Q: The target is a DHH family phosphoesterase from Corynebacterium, with this sequence: MGADIQQINHNLFDAYSLDDMRLIGQVLAALRTEQSTHKSTRSNANIVIACVHHWMIEGHSRDAVESIADYVRGLYGVDLAVVLKEYSPETWTISLRSDSWDVVAVARKCGGGGHVHAAGMTLHGTEQEIIGSIMAAVAAAAETAKL

The starting design is a minibinder of 83 residues: DEERERRARLVIRVFIEEFFRLMRELRQAEDDGDRERQRELFREFLEELPERLAEAREYVDPEDLDWLRQMEDAVKELEARLN

Co-folded model of the target and the binder:
Amino acid sequence: MGADIQQINHNLFDAYSLDDMRLIGQVLAALRTEQSTHKSTRSNANIVIACVHHWMIEGHSRDAVESIADYVRGLYGVDLAVVLKEYSPETWTISLRSDSWDVVAVARKCGGGGHVHAAGMTLHGTEQEIIGSIMAAVAAAAETAKL
Amino acid sequence: DEERERRARLVIRVFIEEFFRLMRELRQAEDDGDRERQRELFREFLEELPERLAEAREYVDPEDLDWLRQMEDAVKELEARLN
């Protein structure tokens, strides 16, 4: 018990700034969860969407913003992590991460690319439009993999 | 002032670190098929949560308190869904 407290204090001072922890906390507090409901082998899959708005990015390093995808991927119960980063108004750099899904198949349907477990794309539009496009790409990729 | 800011940083970092520790250990327990361990992890986290939030209330900005409370709610919802 006492050793755990000392270990926690050490990690805090060595790992993250307060502002970076605030960014992570704000994003985690606003997470959205979607379910895959289409005819795929992953019909009960949890898709987690993290949205990092332009105003949240201001004042943070690109490394801090880019690290969020790995944190969301590591959350309990996440099959597909989708991280939307609005580096410019209505222009979104999107990270897809999964331990089990072929995320590059999803990214390719949106004009992007990457690797089987780590892919991305750039999309333009409102947050709602972007999420709609991503969910459509997920559904399409899931149907293709079924065949 | 300086001491208050230092305490706010510590409170926030402890909360975030314990949240991610919970997430990692829940995933490991699920991989191990150890549902009793998952219940223990939730219990341990939630037992300390009132004290952490009380300390946060004293040191952090209102905006910080808002998202800390939202994260608390997310953990409680996750526990309810799994039990």

How does it sit on the target?

A: Every structure and outcome here is computed rather than measured, with each verdict on binding drawn from scoring a modeled interface. The binder leans mainly on helices 1 and 3. Along helix 1, R9, R13 and I16 cover target L18 and M21, while F19, F20 and M23 meet a hydrophobic patch around target L28, Y71 and L75. Binder R27 hydrogen-bonds to the backbone of target R73 and L75 and forms a salt bridge with target D99.

On helix 3, W67 and M71 lie along the target helix from R22 to A29, and binder D61 and D64 pair with the charge of that R22. Target Y76, in a loop, is surrounded by binder M23, L26, E30, Q38, L78 and L82.

Q: With that as the parent sequence, what does W67->N do?

A: The mutant comes out far behind in the prediction. The tryptophan on helix 3 spreads across target R22, G25 and Q26, whereas with asparagine the binder cannot be placed reliably. Glycine leaves an open spot on a helix surface, which a broad ring probably covers better than a small amide.

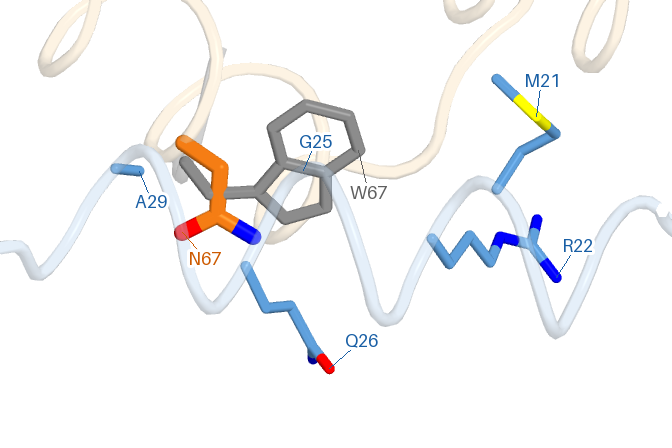
W67->N beside target M21, R22, G25, Q26 and A29, with the old side chain gray, the new one orange and target residues blue. In every panel, a dashed line is a polar contact in that particular model; a bond that most other predictions lack is treated as absent in the text.

Q: What about V14->I?

A: It is predicted to be neutral. Neither side chain at this helix 1 position keeps steady contact with the target, so the extra carbon apparently has little to act on. The parent sequence keeps valine.

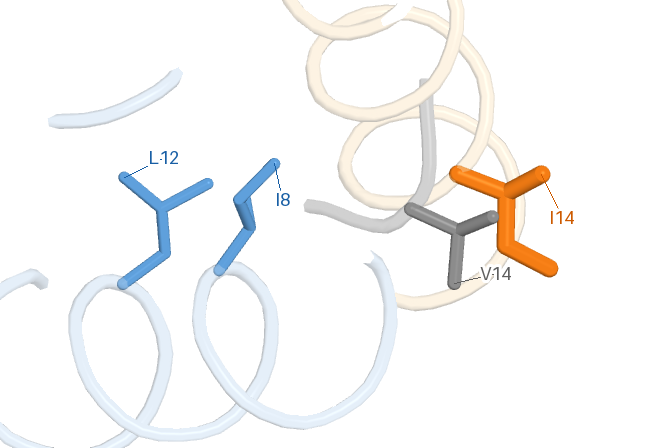
V14->I, shown with target I8 and L12.

Q: How does E30->M fare?

A: It is inferior by the score. Glutamate on helix 1 both rests against target Y76 and hydrogen-bonds to it. Methionine still touches the tyrosine but loses that bond, and the one from binder Q38 goes too. This suggests that nonpolar contact alone does not replace a polar partner here.

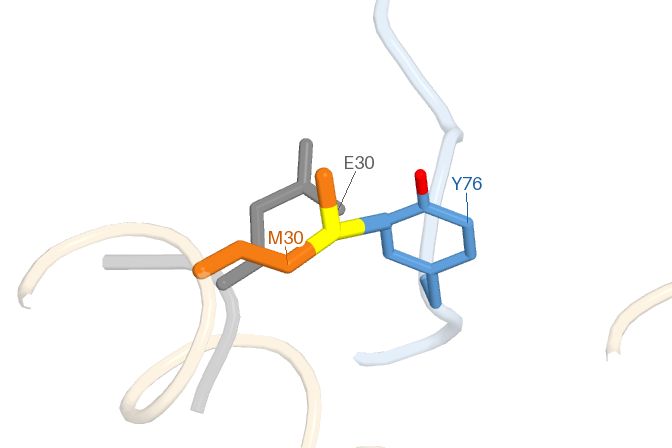
E30->M next to target Y76.

Q: What happens with E2->P + M71->L?

A: The pair is predicted to improve binding, and this mutant becomes the parent sequence. Position 2, at the start of helix 1, has no lasting target contact before or after. On helix 3, leucine keeps methionine's contacts with target L28 and A29 but gives up G25. Elsewhere, binder R27 settles against target G74 and L75, while binder L82 leaves target Y76.

Leucine may fit with less flexibility to lose, and proline can suit the first turn of a helix, but neither substitution is tested alone, so neither can take the credit.

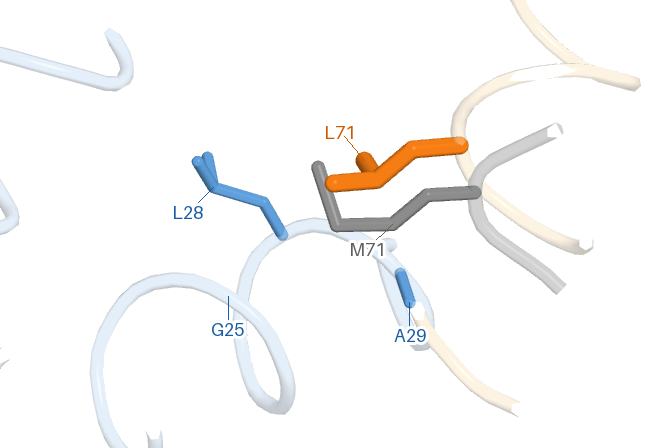
M71->L with target G25, L28 and A29.

Q: And M23->V?

A: That is predicted to be strongly deleterious. Methionine reaches from helix 1 to target L75 and Y76, and the valine mutant has no dependable bound arrangement. Valine is shorter and branches near the backbone, so it probably cannot span the same gap.

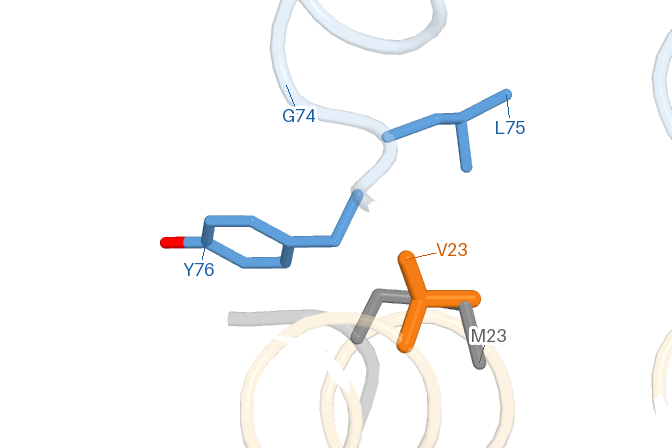
M23->V near target G74, L75 and Y76.

Q: What is the effect of F20->L?

A: This mutant comes out ahead in the prediction, and L20 is carried forward. In the current parent sequence, the phenylalanine on helix 1 touches target F13, I24, L28, Y71 and L75. Leucine retains only F13 and Y71. Binder R27 gains a hydrogen bond to the backbone of target R73, while binder M23 and Q70 lose touch with target Y76 and A29, respectively. The smaller hydrophobe may let the helix seat more comfortably, though the contacts alone do not establish why.

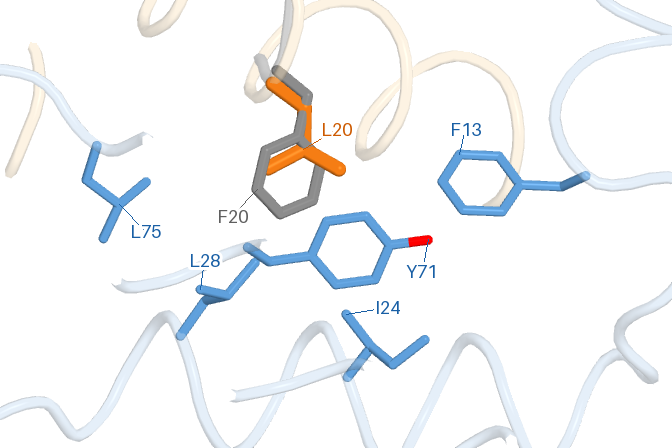
F20->L among target F13, I24, L28, Y71 and L75.

Q: How does L71->A compare?

A: It is predicted to impair binding. Leucine on helix 3 meets target L28 and A29, but alanine reaches only A29, and binder F19 also loses target L28. New contacts elsewhere, including binder W67 with target A29, do not compensate. A methyl group seems too small to cover this hydrophobic spot.

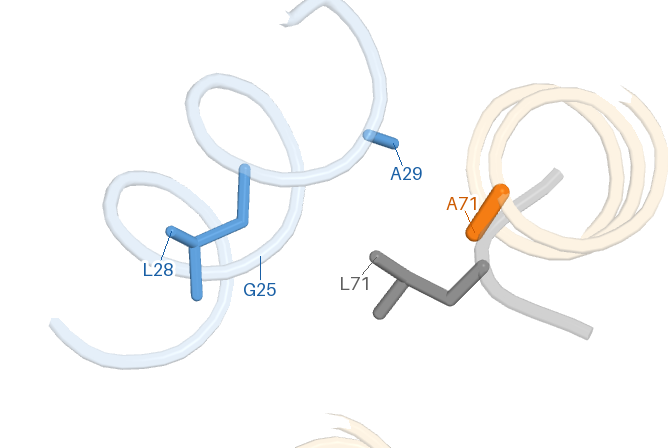
L71->A opposite target G25, L28 and A29.

Q: What does E17->P do?

A: By the score, it is far inferior. Glutamate lies against target F13, and proline touches both F13 and M21, but the binder shifts position. Binder R13 loses its salt bridge to target D14 and its contact with M21, and binder Q38 loses its bond to target Y76. Proline lacks the backbone NH that a helix needs midway along, so it probably distorts helix 1.

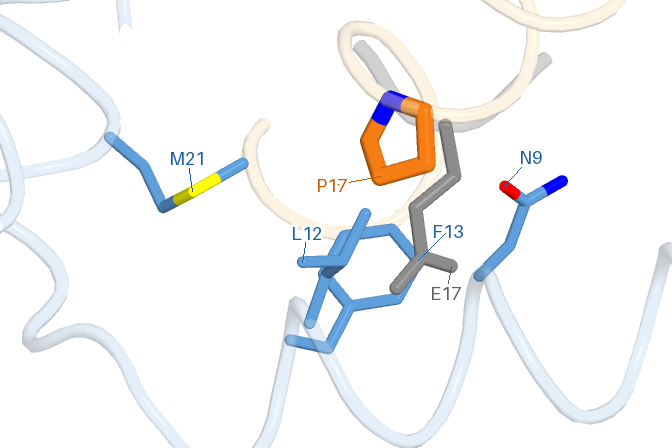
E17->P with target N9, L12, F13 and M21.

Q: And E17->D, at the same position?

A: The mutant comes out behind in the prediction. Aspartate keeps the charge but no longer holds contact with target F13, and binder F19 slips off target L28. Glutamate's extra reach, or its greater liking for a helix, may be what counts.

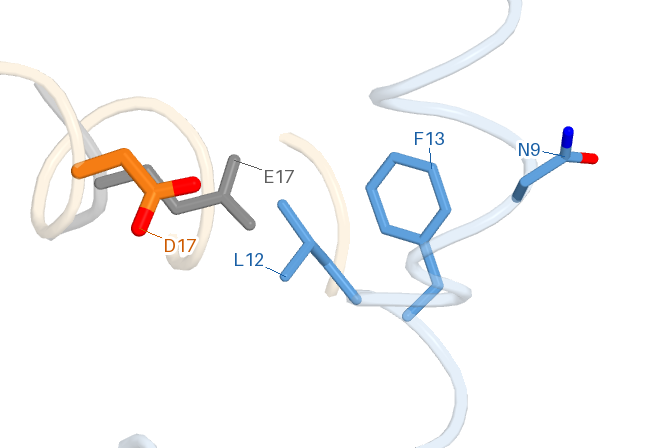
E17->D with target N9, L12 and F13.

Q: What about R13->I?

A: The prediction puts it about level with the parent sequence, so arginine stays. Isoleucine preserves the helix 1 contacts with target F13 and M21 but cannot form the salt bridge to D14. Farther away, binder L82 regains target Y76, while binder F19 and Q38 lose their contacts with target L28 and Y76. Arginine's nonpolar stem may matter more here than its charge.

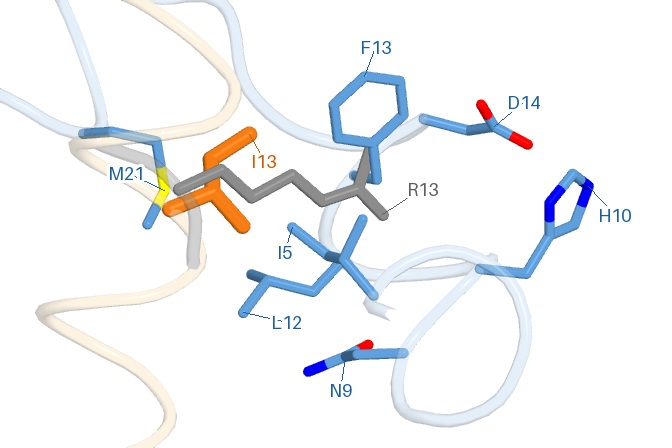
R13->I amid target residues including F13, D14 and M21.

Q: How does R27->L turn out?

A: It is predicted to impair binding severely. Arginine extends from helix 1 past target G74, hydrogen-bonds to the backbone of R73 and pairs with D99. Leucine can make neither polar interaction and leans on target Y76 instead. The binder moves, and its L26, E30 and Q38 lose contacts with that tyrosine. The arginine thus appears to hold this end of the interface in register.

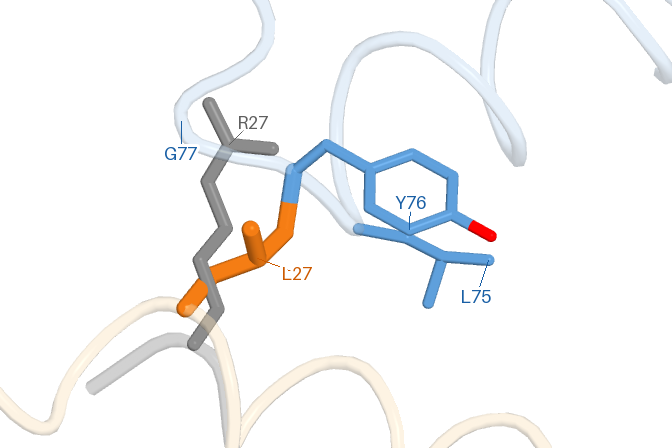
R27->L near target L75, Y76 and G77, with the old binder laid onto the new pose.

Q: What is the result of W67->F?

A: It is inferior by the score. Phenylalanine touches target R22, G25 and Q26 just as tryptophan does, and binder L20 even gains target L28, so the contacts do not explain the drop. The smaller ring may cover the same surface less fully.

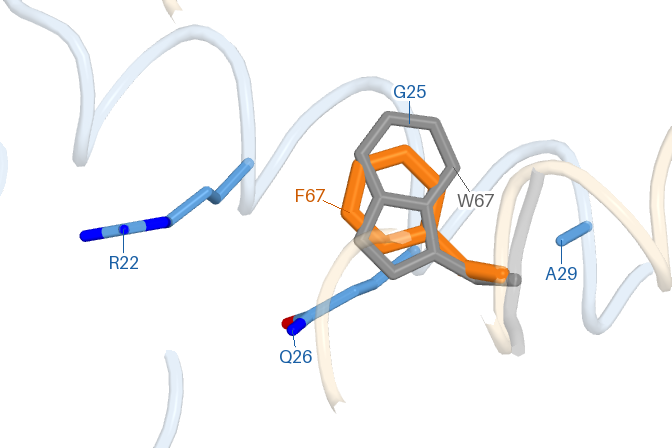
W67->F against target R22, G25, Q26 and A29.

Q: What about L26->F + R27->G?

A: This mutant falls far behind in the prediction. Phenylalanine keeps leucine's contact with target Y76, but glycine merely grazes that residue, and arginine's links to target R73, G74 and D99 vanish. Binder Q38 also loses its bond to target Y76. Removing the arginine is a plausible cause, given R27->L, and glycine may loosen helix 1, but the share due to F26 cannot be separated.

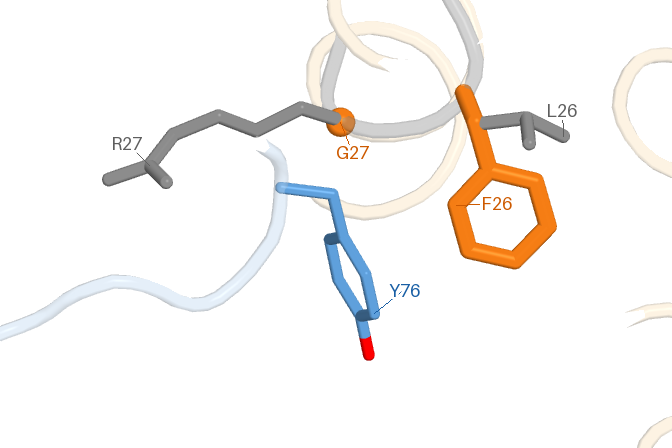
L26->F + R27->G beside target Y76, with the old binder laid onto the new pose.

Q: And R21->K?

A: The substitution is predicted to be neutral and is not kept. Both residues are positively charged and comfortable in helix 1, and neither engages the target consistently.

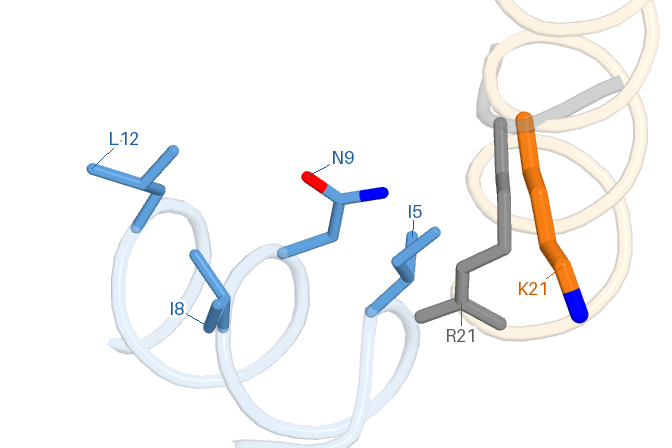
R21->K, shown with target I5, I8, N9 and L12.

Q: What does L78->V do in the binder?

A: It is superior by the score and joins the parent sequence. Valine on helix 3 touches target Y76 as leucine does, and the differences appear elsewhere. Binder R9 and R27 gain hydrogen bonds to the backbone of target F13 and the target's own V78, respectively. Binder L20 takes over from F19 against target L28, and binder Q38 loses its bond to target Y76. A shorter side chain beside the tyrosine may allow a small adjustment along the whole interface.

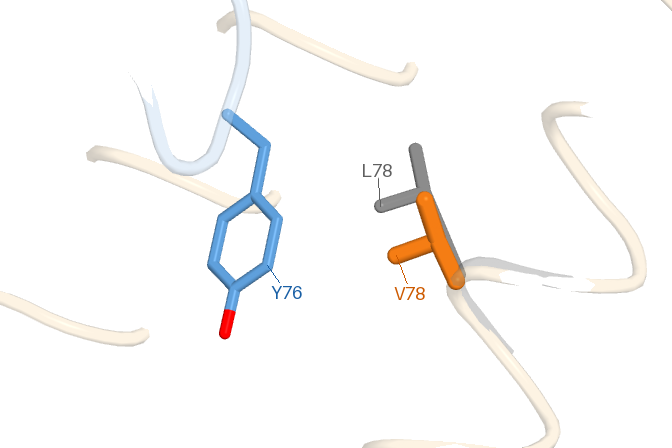
L78->V next to target Y76.

Q: How does M23->A + L26->V fare?

A: Together they are predicted to be highly deleterious. Where methionine rests on target L75, alanine only brushes G74 and L75, and valine loses leucine's steady contact with target Y76. Binder R27 no longer lies against that tyrosine, and binder E30 loses its hydrogen bond to it. Shortening both helix 1 side chains probably leaves the target loop poorly supported, though their separate effects are unknown.

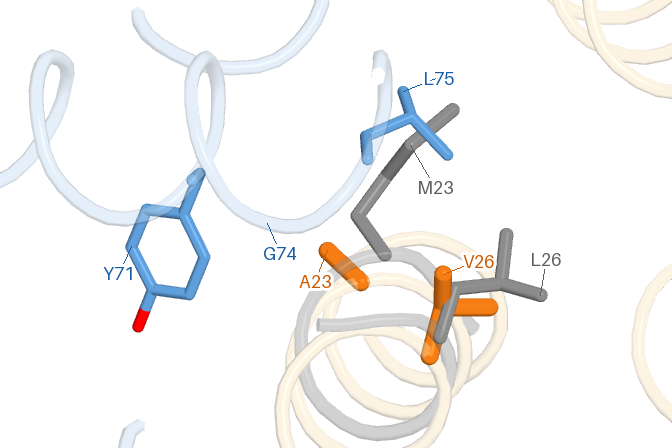
M23->A + L26->V near target Y71, G74 and L75, with the old binder laid onto the new pose.

Q: What does W67->N do in the present parent sequence?

A: It comes out behind in the prediction, by less than it does in the starting design. Tryptophan here covers target G25 and Q26, while asparagine touches Q26 and A29, leaving the glycine. Binder R9 also loses its bond to the backbone of target F13. The substitutions gathered since the start may help the binder tolerate the loss of the ring.

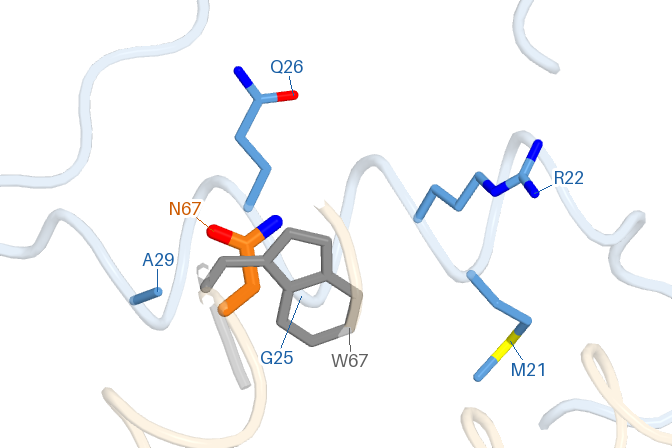
W67->N with target M21, R22, G25, Q26 and A29.

Q: And M23->R + R27->S?

A: The score ranks this mutant as far inferior. Arginine at 23 keeps methionine's contact with target L75 and adds a hydrogen bond to the backbone of Y76. Serine at 27 only skims target G74, L75 and Y76, giving up the backbone bonds to R73, L75 and V78 and the salt bridge with D99. The two effects are not isolated, but an arginine one turn away on helix 1 does not appear to stand in for R27.

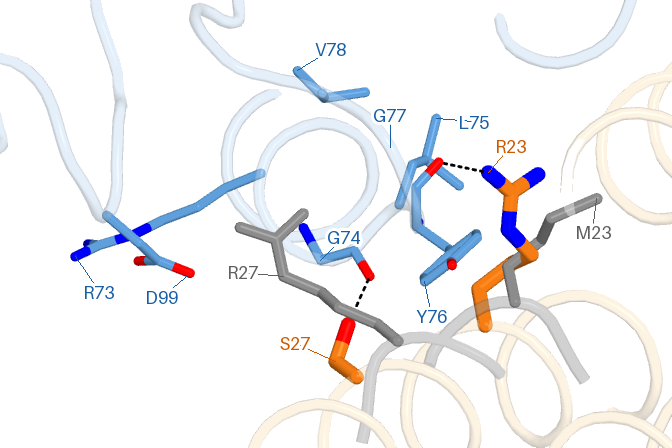
M23->R + R27->S with target R73 through V78 and D99.

Q: Which design is best overall?

A: The one carrying E2->P + F20->L + M71->L + L78->V, which comes out far ahead of the start in the prediction and has a confidently modeled interface. Its sequence is: DPERERRARLVIRVFIEEFLRLMRELRQAEDDGDRERQRELFREFLEELPERLAEAREYVDPEDLDWLRQLEDAVKEVEARLN

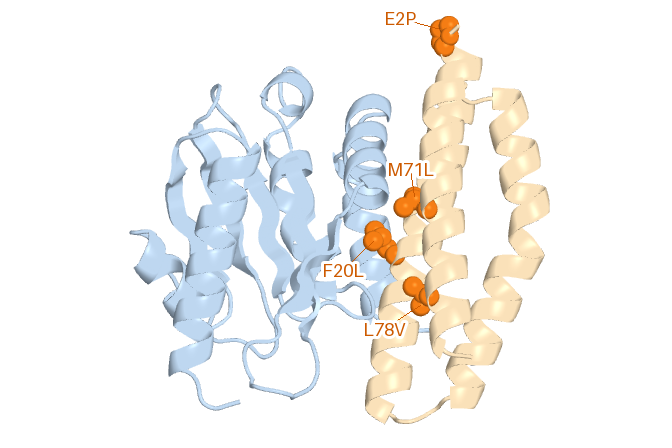
The whole final complex, with the target pale blue, the binder pale orange and side chains that differ from the start as orange spheres.

Q: What does this target want from a binder?

A: The predictions favor arginine at binder position 27, where it reaches both target D99 and the backbone around the Y76 loop. Nearby, they favor a long hydrophobe, M23, against target L75, with binder L26, V78 and L82 around target Y76 and E30 supplying a hydrogen bond. Over target G25 they prefer the broad ring of W67, and beside target F13 they prefer E17 to aspartate.

Bigger is not always favored: leucine suits binder positions 20 and 71 around target L28, and valine suits 78. Binder positions 13, 14 and 21 tolerate the substitutions tried. The changes to avoid, by these predictions, are replacing R27, shortening M23, shrinking W67, cutting L71 to alanine, removing the polar group of E30 and putting proline in the middle of helix 1.